Residue swaps at the strand and helix face of an archaeal elongation factor 1-beta

The target is elongation factor 1-beta from an archaeon of the Thermoproteota, a protein that helps recharge its partner elongation factor with GTP during protein synthesis. The surface the binder covers has two main parts. One is a β-strand that offers its backbone as well as its side chains. The other is a nearby helix, rich in glutamate, with a short loop beside it. A binder here has to satisfy backbone hydrogen bonds, acidic charge and small greasy patches all at once. The structures and the effects on binding described below are all computed, not measured; they are plausible, but they remain predictions, and whether any of these designs really binds is unknown.

Target sequence: MGRVLLEVVLYPESADVLDSVRSSLQSKLAEVAEIVDVSERPIAFGLSAIAVRLIVDESLGTEPVERVLGEISGLSSFNIERVTRVL

Starting binder sequence: GRRVVSVELTKHVSRDTAVGTARFEFARGDVLTVRFVVRDGELVDARKLEATRWVPSQREVERYARAADRHGVHAAVKRLLDQ

A model of the two together, with the target as the first chain:
Amino acid sequence: MGRVLLEVVLYPESADVLDSVRSSLQSKLAEVAEIVDVSERPIAFGLSAIAVRLIVDESLGTEPVERVLGEISGLSSFNIERVTRVL
Amino acid sequence: GRRVVSVELTKHVSRDTAVGTARFEFARGDVLTVRFVVRDGELVDARKLEATRWVPSQREVERYARAADRHGVHAAVKRLLDQ
């Protein structure tokens, strides 16, 4: 049973909700994934995205992470940018 | 037989829409790349971007797109497609 690294970028609706989105993200994602790192990525004047790298069980796929991200208030959208098998 | 050995997924999710591209590699070296759109949980578009040694039907393209959308990783996608 393998594990995969997910590279995900979250786009908060506004700068005002960034801290609450980051807190919700960390608590909710810890329930379904191992969080490798969390960082901010500037995208425009005053607005940042949150980049996260996660380890998940290959047999469960991206669905548990997508479900959790869909529950976060203040999130405009997210990208799953890369899924890489960890050997 | 077309047994999936690798899936690469890129997917953007916003509100009620997800747009993705999935590249499948098969045991014999064949490749299928599909682009898909899901709206309100329903597949509304799926098209072949690349297929080697194979001319998939639209039904096959949609089947692979749904599997990629649901799971996006090799083991889970393989289980769905091997049914």

The binder is a minibinder of 83 residues. Its first strand lies along the target strand: the backbones of binder Lys11 and Val13 hydrogen-bond with those of target Ile80 and Phe78. Lys11 also forms a salt bridge with target Glu66, and binder His12 hydrogen-bonds to target Asn79. On the helical side, binder His71 hydrogen-bonds through its backbone with target Thr62, Val73 packs against target Val4, Glu58, Gly61 and Val83, His74 reaches target Arg85, and Ala75 rests on Glu58. This is the first parent sequence; each mutant is compared with the parent sequence of its moment.

1. Arg70→Leu. If this swap is made, the binder is predicted to bind the target worse, so the parent sequence stays as it is. Arg70 sits in the binder's first helix, where it only grazes target Glu63. With leucine the model does not settle on a reliable placement, so no new contacts can be read. A likely factor is the loss of a positive charge near an acidic residue.

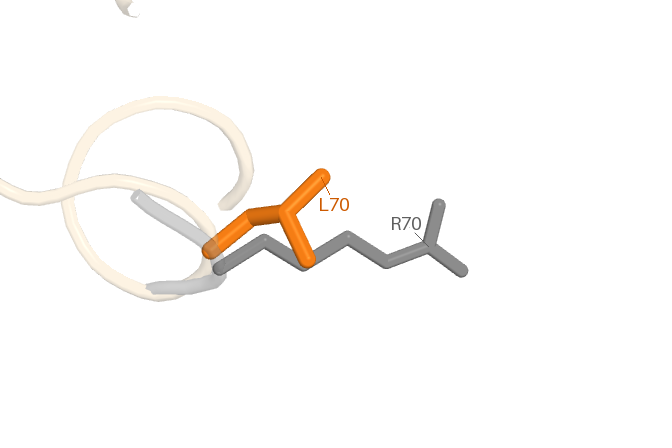
Close-up of Arg70→Leu, with the old side chain in gray and the new one in orange; target residues would be blue, but none is close enough to be drawn. Throughout, dashed lines are the polar contacts of just the one model drawn; only those that persist from model to model count as bonds in the text.

2. Lys11→Leu. This swap seems to diminish the predicted affinity, and by a large margin; the parent sequence is kept. Lys11, in the first strand, packs on target Glu66, pairs with its charge, and shares a backbone hydrogen bond with Ile80. The leucine mutant has no trustworthy pose. Leucine cannot form a salt bridge, which probably contributes to the loss.

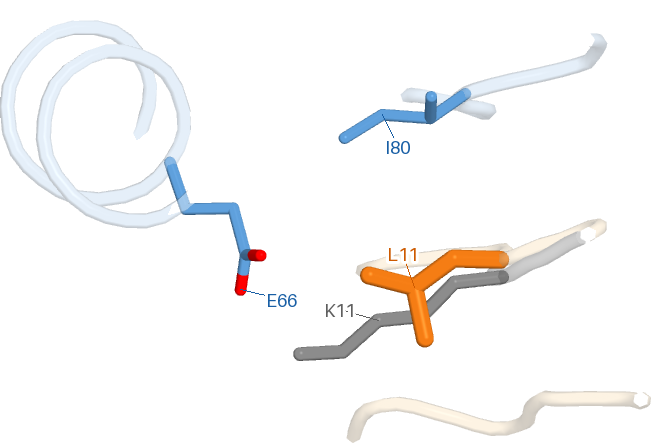
Close-up of Lys11→Leu, with target Glu66 and Ile80.

3. Leu80→Ala. Following this swap, the complex with the target is predicted to be more stable, and the mutant becomes the new parent sequence. Position 80 is in the binder's second helix and has no lasting contact with the target, either as leucine or as alanine. The contacts therefore do not explain the gain.

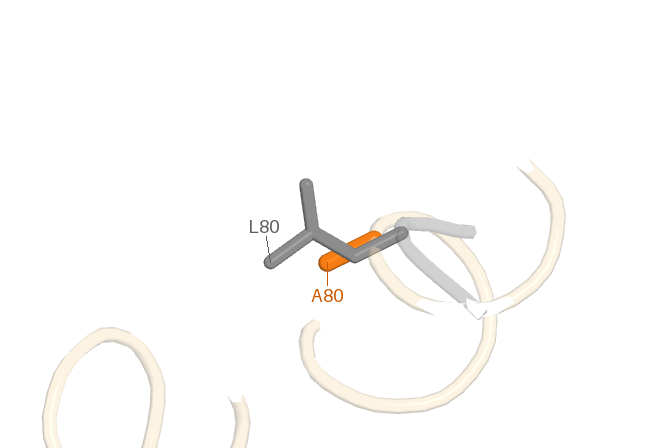
Close-up of Leu80→Ala, with no target residue close enough to be drawn.

4. Leu9→Tyr with Asp69→Glu. The double mutant binds the target worse, probably, according to the prediction, and the parent sequence stands. Leu9, in the first strand, lightly touches target Ile80, Glu81, Arg82 and Val83; tyrosine packs on Ile80 instead. Asp69, in the first helix, is only marginally in contact with target Glu66, whereas the longer glutamate puts a like charge close to it. Binder Lys11 meanwhile loses its packing on Glu66 and Ile80. Charge repulsion may play a part, but the two swaps cannot be separated.

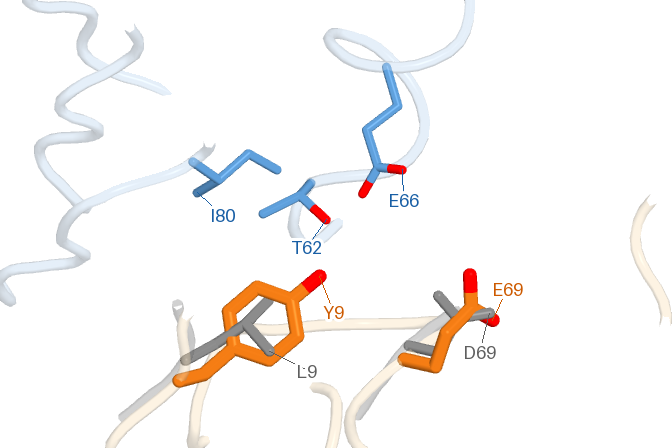
Close-up of Leu9→Tyr and Asp69→Glu, with target Thr62, Glu66 and Ile80.

5. Lys11→Phe. Introduced into the parent sequence, this swap produces a large predicted loss in binding to the target, and it is not carried forward. The lysine it replaces packs on target Glu66 and Ile80, holds the salt bridge with Glu66, and hydrogen-bonds through its backbone with Ile80. No dependable arrangement emerges for phenylalanine. It is large and greasy but uncharged, so it offers nothing to pair with the glutamate.

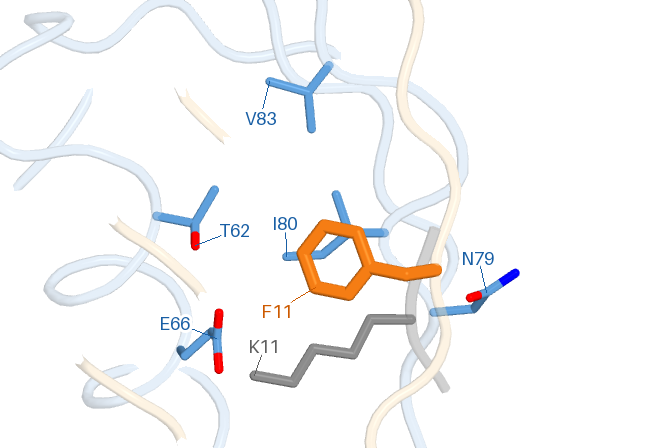
Close-up of Lys11→Phe, with target Thr62, Glu66, Asn79, Ile80 and Val83.

6. Val13→Ala. If this swap is made, the binder is expected to bind the target worse; the parent sequence is unchanged. Val13 is in the first strand, packed on target Phe78 and joined to it backbone to backbone. Alanine keeps both contacts. The probable cost is size: a smaller side chain covers less of the aromatic ring.

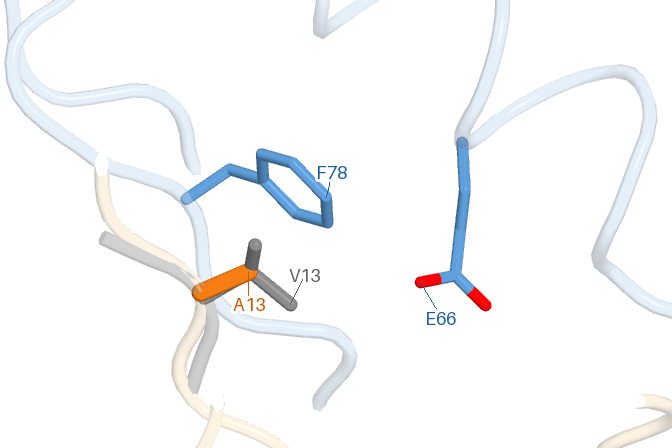
Close-up of Val13→Ala, with target Glu66 and Phe78.

7. Asp69→Ser. This swap seems to diminish the predicted affinity, so the parent sequence keeps its aspartate. Asp69 has only a fleeting contact with target Glu66, and serine has no lasting one. Removing a negative charge near a glutamate might have been expected to help, so the contacts leave this result unexplained.

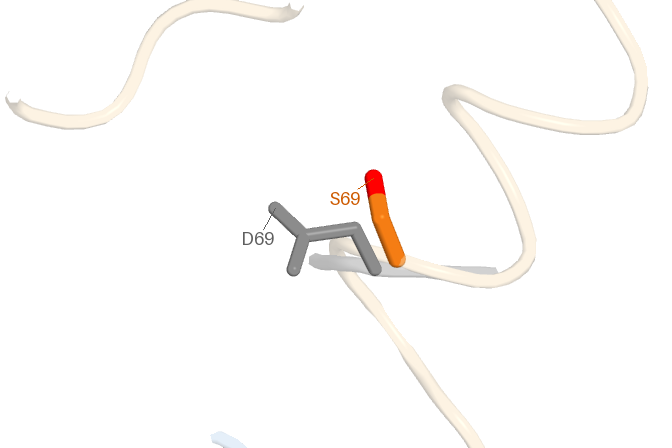
Close-up of Asp69→Ser, with no target residue close enough to be drawn.

8. Ser14→Ala. Following this swap, the complex with the target is predicted to be about equally stable, and the parent sequence is retained. Ser14, in the first strand, skims target Ser76 and Ser77, and alanine does the same. The serine hydroxyl apparently does little for binding here.

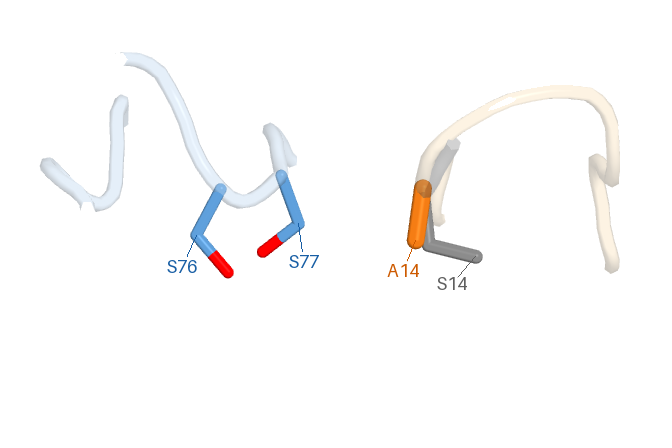
Close-up of Ser14→Ala, with target Ser76 and Ser77.

9. Arg15→Asp with His71→Tyr. This double mutant binds the target worse, probably, in the model's estimate, and neither swap is kept. Arg15, in a loop, has a slight contact with target Ser76 that aspartate preserves. At position 71, in the first helix, histidine makes two backbone hydrogen bonds with target Thr62, one of them to its backbone; tyrosine keeps only that one. The lost hydrogen bond may matter, but so may the reversed charge at position 15.

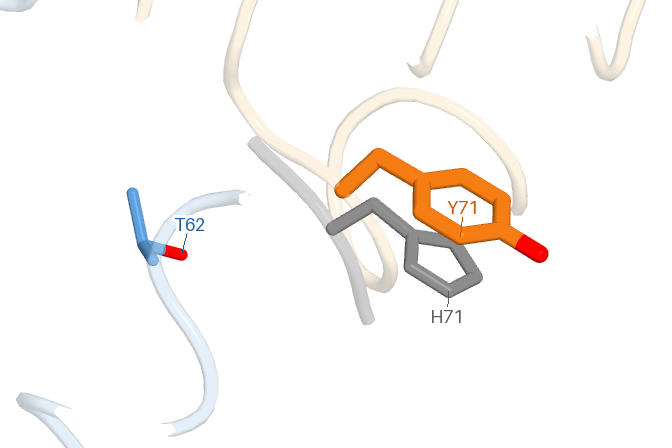
Close-up of His71→Tyr, with target Thr62.

10. Leu9→Lys with Ala75→Lys. Introduced into the parent sequence, this pair produces a large predicted loss in binding to the target, and the parent sequence remains. Leu9 brushes target Ile80, Glu81, Arg82 and Val83, while Ala75, in the second helix, packs on Glu58. Neither lysine can be placed with confidence. Two long, charged side chains replace a greasy one and a tiny one, and either change could be at fault.

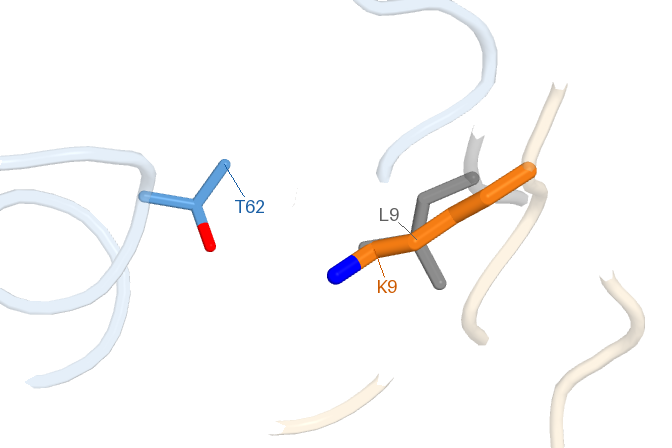
Close-up of Leu9→Lys, with target Thr62.

11. Asp69→Ser with Val73→Thr. If both swaps are made, the binder is predicted to bind the target better, and the pair enters the parent sequence alongside Ala80. Ser69 again has no steady contact. In the loop, Val73 packs on target Val4, Glu58, Gly61 and Val83; Thr73 packs on Glu58 and Gly61, and its side chain hydrogen-bonds to the backbone of Glu58. Binder Ala75 gains a backbone hydrogen bond to Glu58, while His71 loses one of its two to Thr62. Since Asp69→Ser alone was predicted to be worse, the threonine, at least beside Ser69, seems to be what helps, plausibly through its hydroxyl.

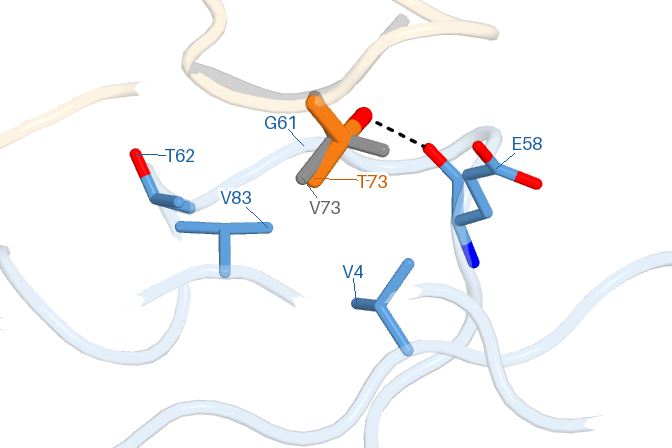
Close-up of Val73→Thr, with target Val4, Glu58, Gly61, Thr62 and Val83.

12. His71→Asp. This swap seems to diminish the predicted affinity severely, and His71 stays in the parent sequence. The histidine's backbone hydrogen bond with target Thr62 disappears. Aspartate only grazes Leu60, Gly61, Thr62 and Glu63, although binder His74 gains a hydrogen bond to Arg85. A negative charge near the target's acidic helix is a likely handicap.

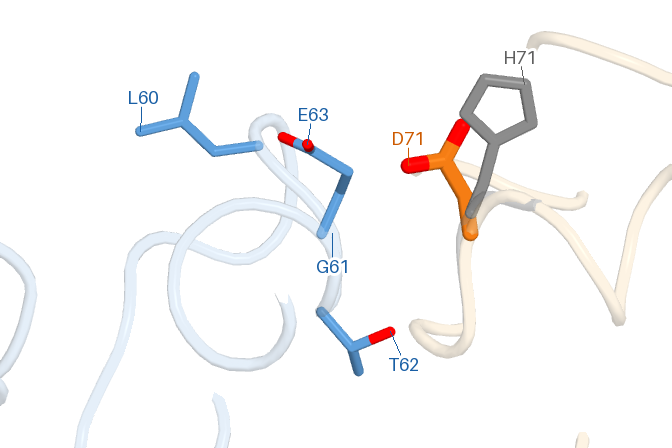
Close-up of His71→Asp, with target Leu60, Gly61, Thr62 and Glu63.

13. His12→Phe. Following this swap, the complex with the target is predicted to be about equally stable, so the parent sequence is not replaced. His12, in the first strand, hydrogen-bonds to target Asn79 and packs on it. Phenylalanine gives up the hydrogen bond but packs on Tyr11, Ser77 and Asn79. Wider aromatic packing may offset the lost polar contact.

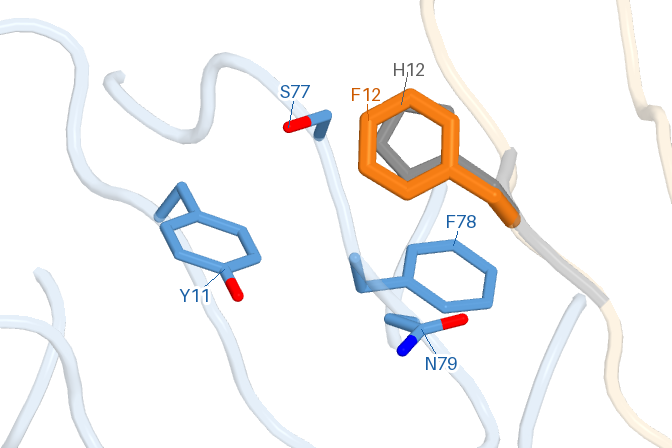
Close-up of His12→Phe, with target Tyr11, Ser77, Phe78 and Asn79.

14. Thr73→Ile with Ala80→Leu. The double mutant binds the target far worse, probably, by the computed estimate, and the parent sequence keeps Thr73 and Ala80. Thr73 packs on target Glu58 and Gly61 and hydrogen-bonds to the backbone of Glu58; Ala80 touches nothing on the target. The model finds no reliable pose for the mutant. Isoleucine has no hydroxyl to replace that hydrogen bond, but the return of Leu80 may also contribute.

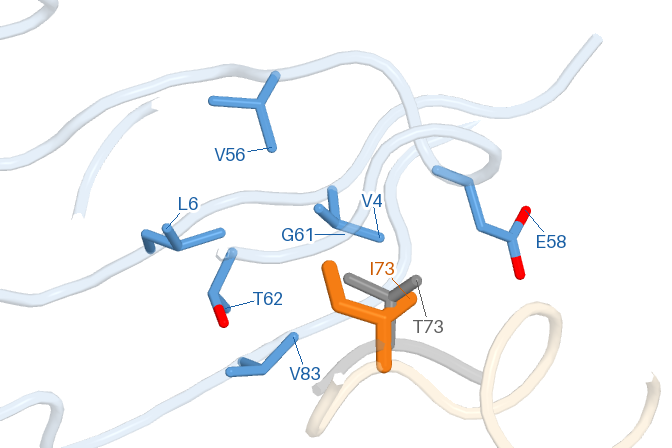
Close-up of Thr73→Ile, with target Val4, Leu6, Val56, Glu58, Gly61, Thr62 and Val83.

15. Thr10→Glu. Introduced into the parent sequence, this swap produces a predicted gain in binding to the target, and Glu10 is carried forward. Position 10, in the first strand, just touches target Ile80 and Glu81 before and after. Nearby, binder Leu9 now packs on Val83, while His12 loses its hydrogen bond and packing with Asn79. The Leu9 packing may help, but the contacts do not fully explain the gain, especially with a glutamate placed near Glu81.

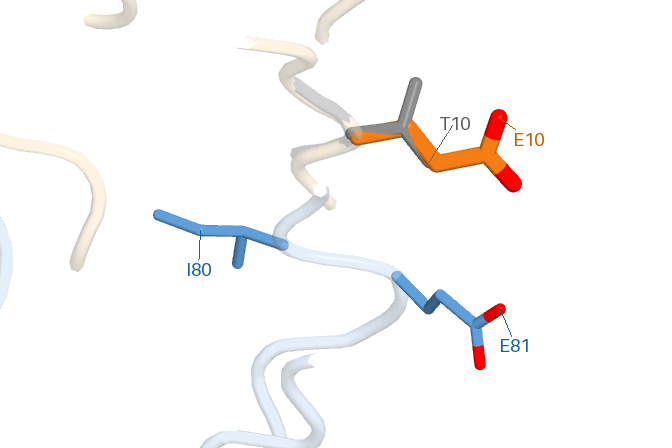
Close-up of Thr10→Glu, with target Ile80 and Glu81.

16. Ala76→Leu. If this swap is made, the binder is predicted to bind the target far worse; the parent sequence holds. Ala76, in the second helix, lies lightly against target Glu58, Ser59 and Gly61. Leucine packs on Ser59 and Leu60, and binder His74 and Ala75 gain packing on Arg85 and Met1. More contact does not mean better predicted binding here, perhaps because the larger side chain crowds a tight spot.

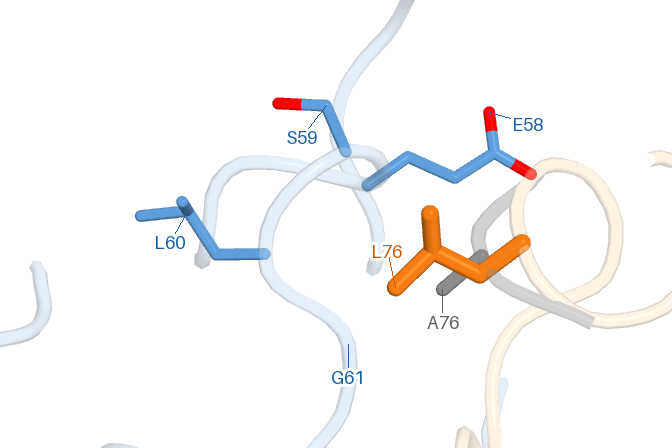
Close-up of Ala76→Leu, with target Glu58, Ser59, Leu60 and Gly61.

17. Arg70→Lys with Thr73→Tyr. This pair seems to diminish the predicted affinity greatly, and both original residues stay. Arg70 makes a faint contact with target Glu63; Thr73 packs on Val4, Glu58 and Gly61 and hydrogen-bonds to the backbone of Glu58. Neither new side chain has a dependable position. Tyrosine may be too bulky for the loop, but the lysine came with it, so the blame cannot be assigned.

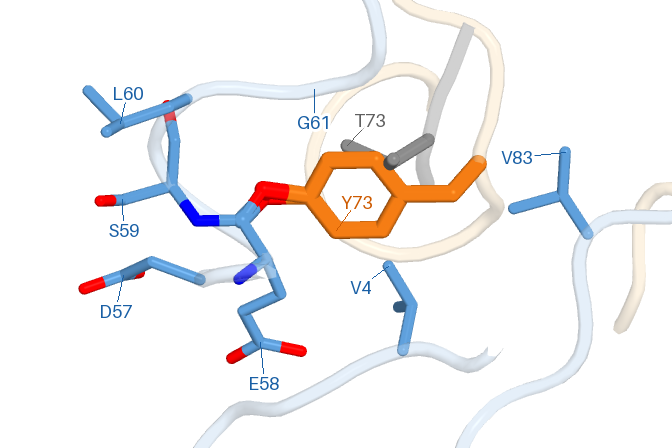
Close-up of Thr73→Tyr, with target Val4, Asp57, Glu58, Ser59, Leu60, Gly61 and Val83.

18. Lys11→Arg. Following this swap, the complex with the target is predicted to be much less stable, and the parent sequence keeps Lys11. The lysine packs on target Glu66, forms the salt bridge, and shares the backbone hydrogen bond with Ile80. Arginine is also positively charged, yet its mutant has no confident placement. Positive charge alone is evidently not enough in the model; the size and shape of lysine probably matter too.

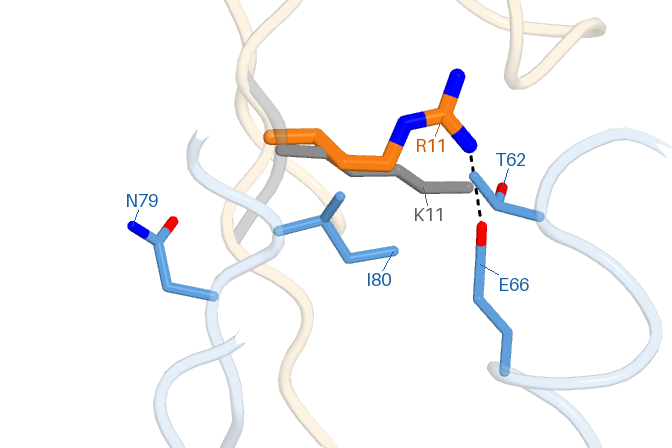
Close-up of Lys11→Arg, with target Thr62, Glu66, Asn79 and Ile80.

The best design overall is the parent sequence that carries Thr10→Glu, Asp69→Ser, Val73→Thr and Leu80→Ala. It is predicted to bind far better than the starting binder.

Final binder sequence: GRRVVSVELEKHVSRDTAVGTARFEFARGDVLTVRFVVRDGELVDARKLEATRWVPSQREVERYARAASRHGTHAAVKRALDQ

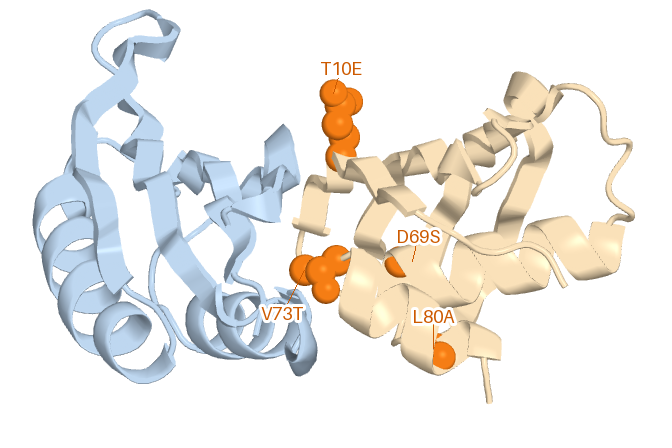
The whole final complex, with the target in pale blue, the binder in pale orange, and the side chains that differ from the start as orange spheres.

What this target wants from a binder, as far as the predictions show, is a strand that pairs with its own and a compact, well-fitted helical side. On the strand, the predictions favor lysine at position 11, facing Glu66: leucine, phenylalanine and even arginine all fare far worse. Valine at 13 is favored over alanine against Phe78. Position 12 accepts histidine or phenylalanine, and position 14 serine or alanine, with little difference. Glutamate is favored over threonine at 10, for reasons the contacts leave partly open. Leucine at 9 looks worth keeping, though its replacements were tried only in pairs.

On the helical side, the predictions favor threonine at 73, where a small side chain can both pack and hydrogen-bond to the backbone of Glu58. Isoleucine and tyrosine there fare badly, but each came with a second swap. Histidine suits 71, where aspartate is strongly disfavored; tyrosine was tested only alongside another change. Arginine at 70 is favored over leucine. Alanine suits 76, where leucine adds contacts and still loses, and a small residue also looks sensible at 75, though lysine there was never tested alone. Alanine at 80 helps without touching the target. Serine at 69 is acceptable beside Thr73, but on its own it was a step back.

The things to avoid are losing the lysine opposite Glu66, adding negative charge at position 71 near the acidic helix, and forcing bulk into the tight spot at 76. An added contact is not, by itself, a sign of better predicted binding.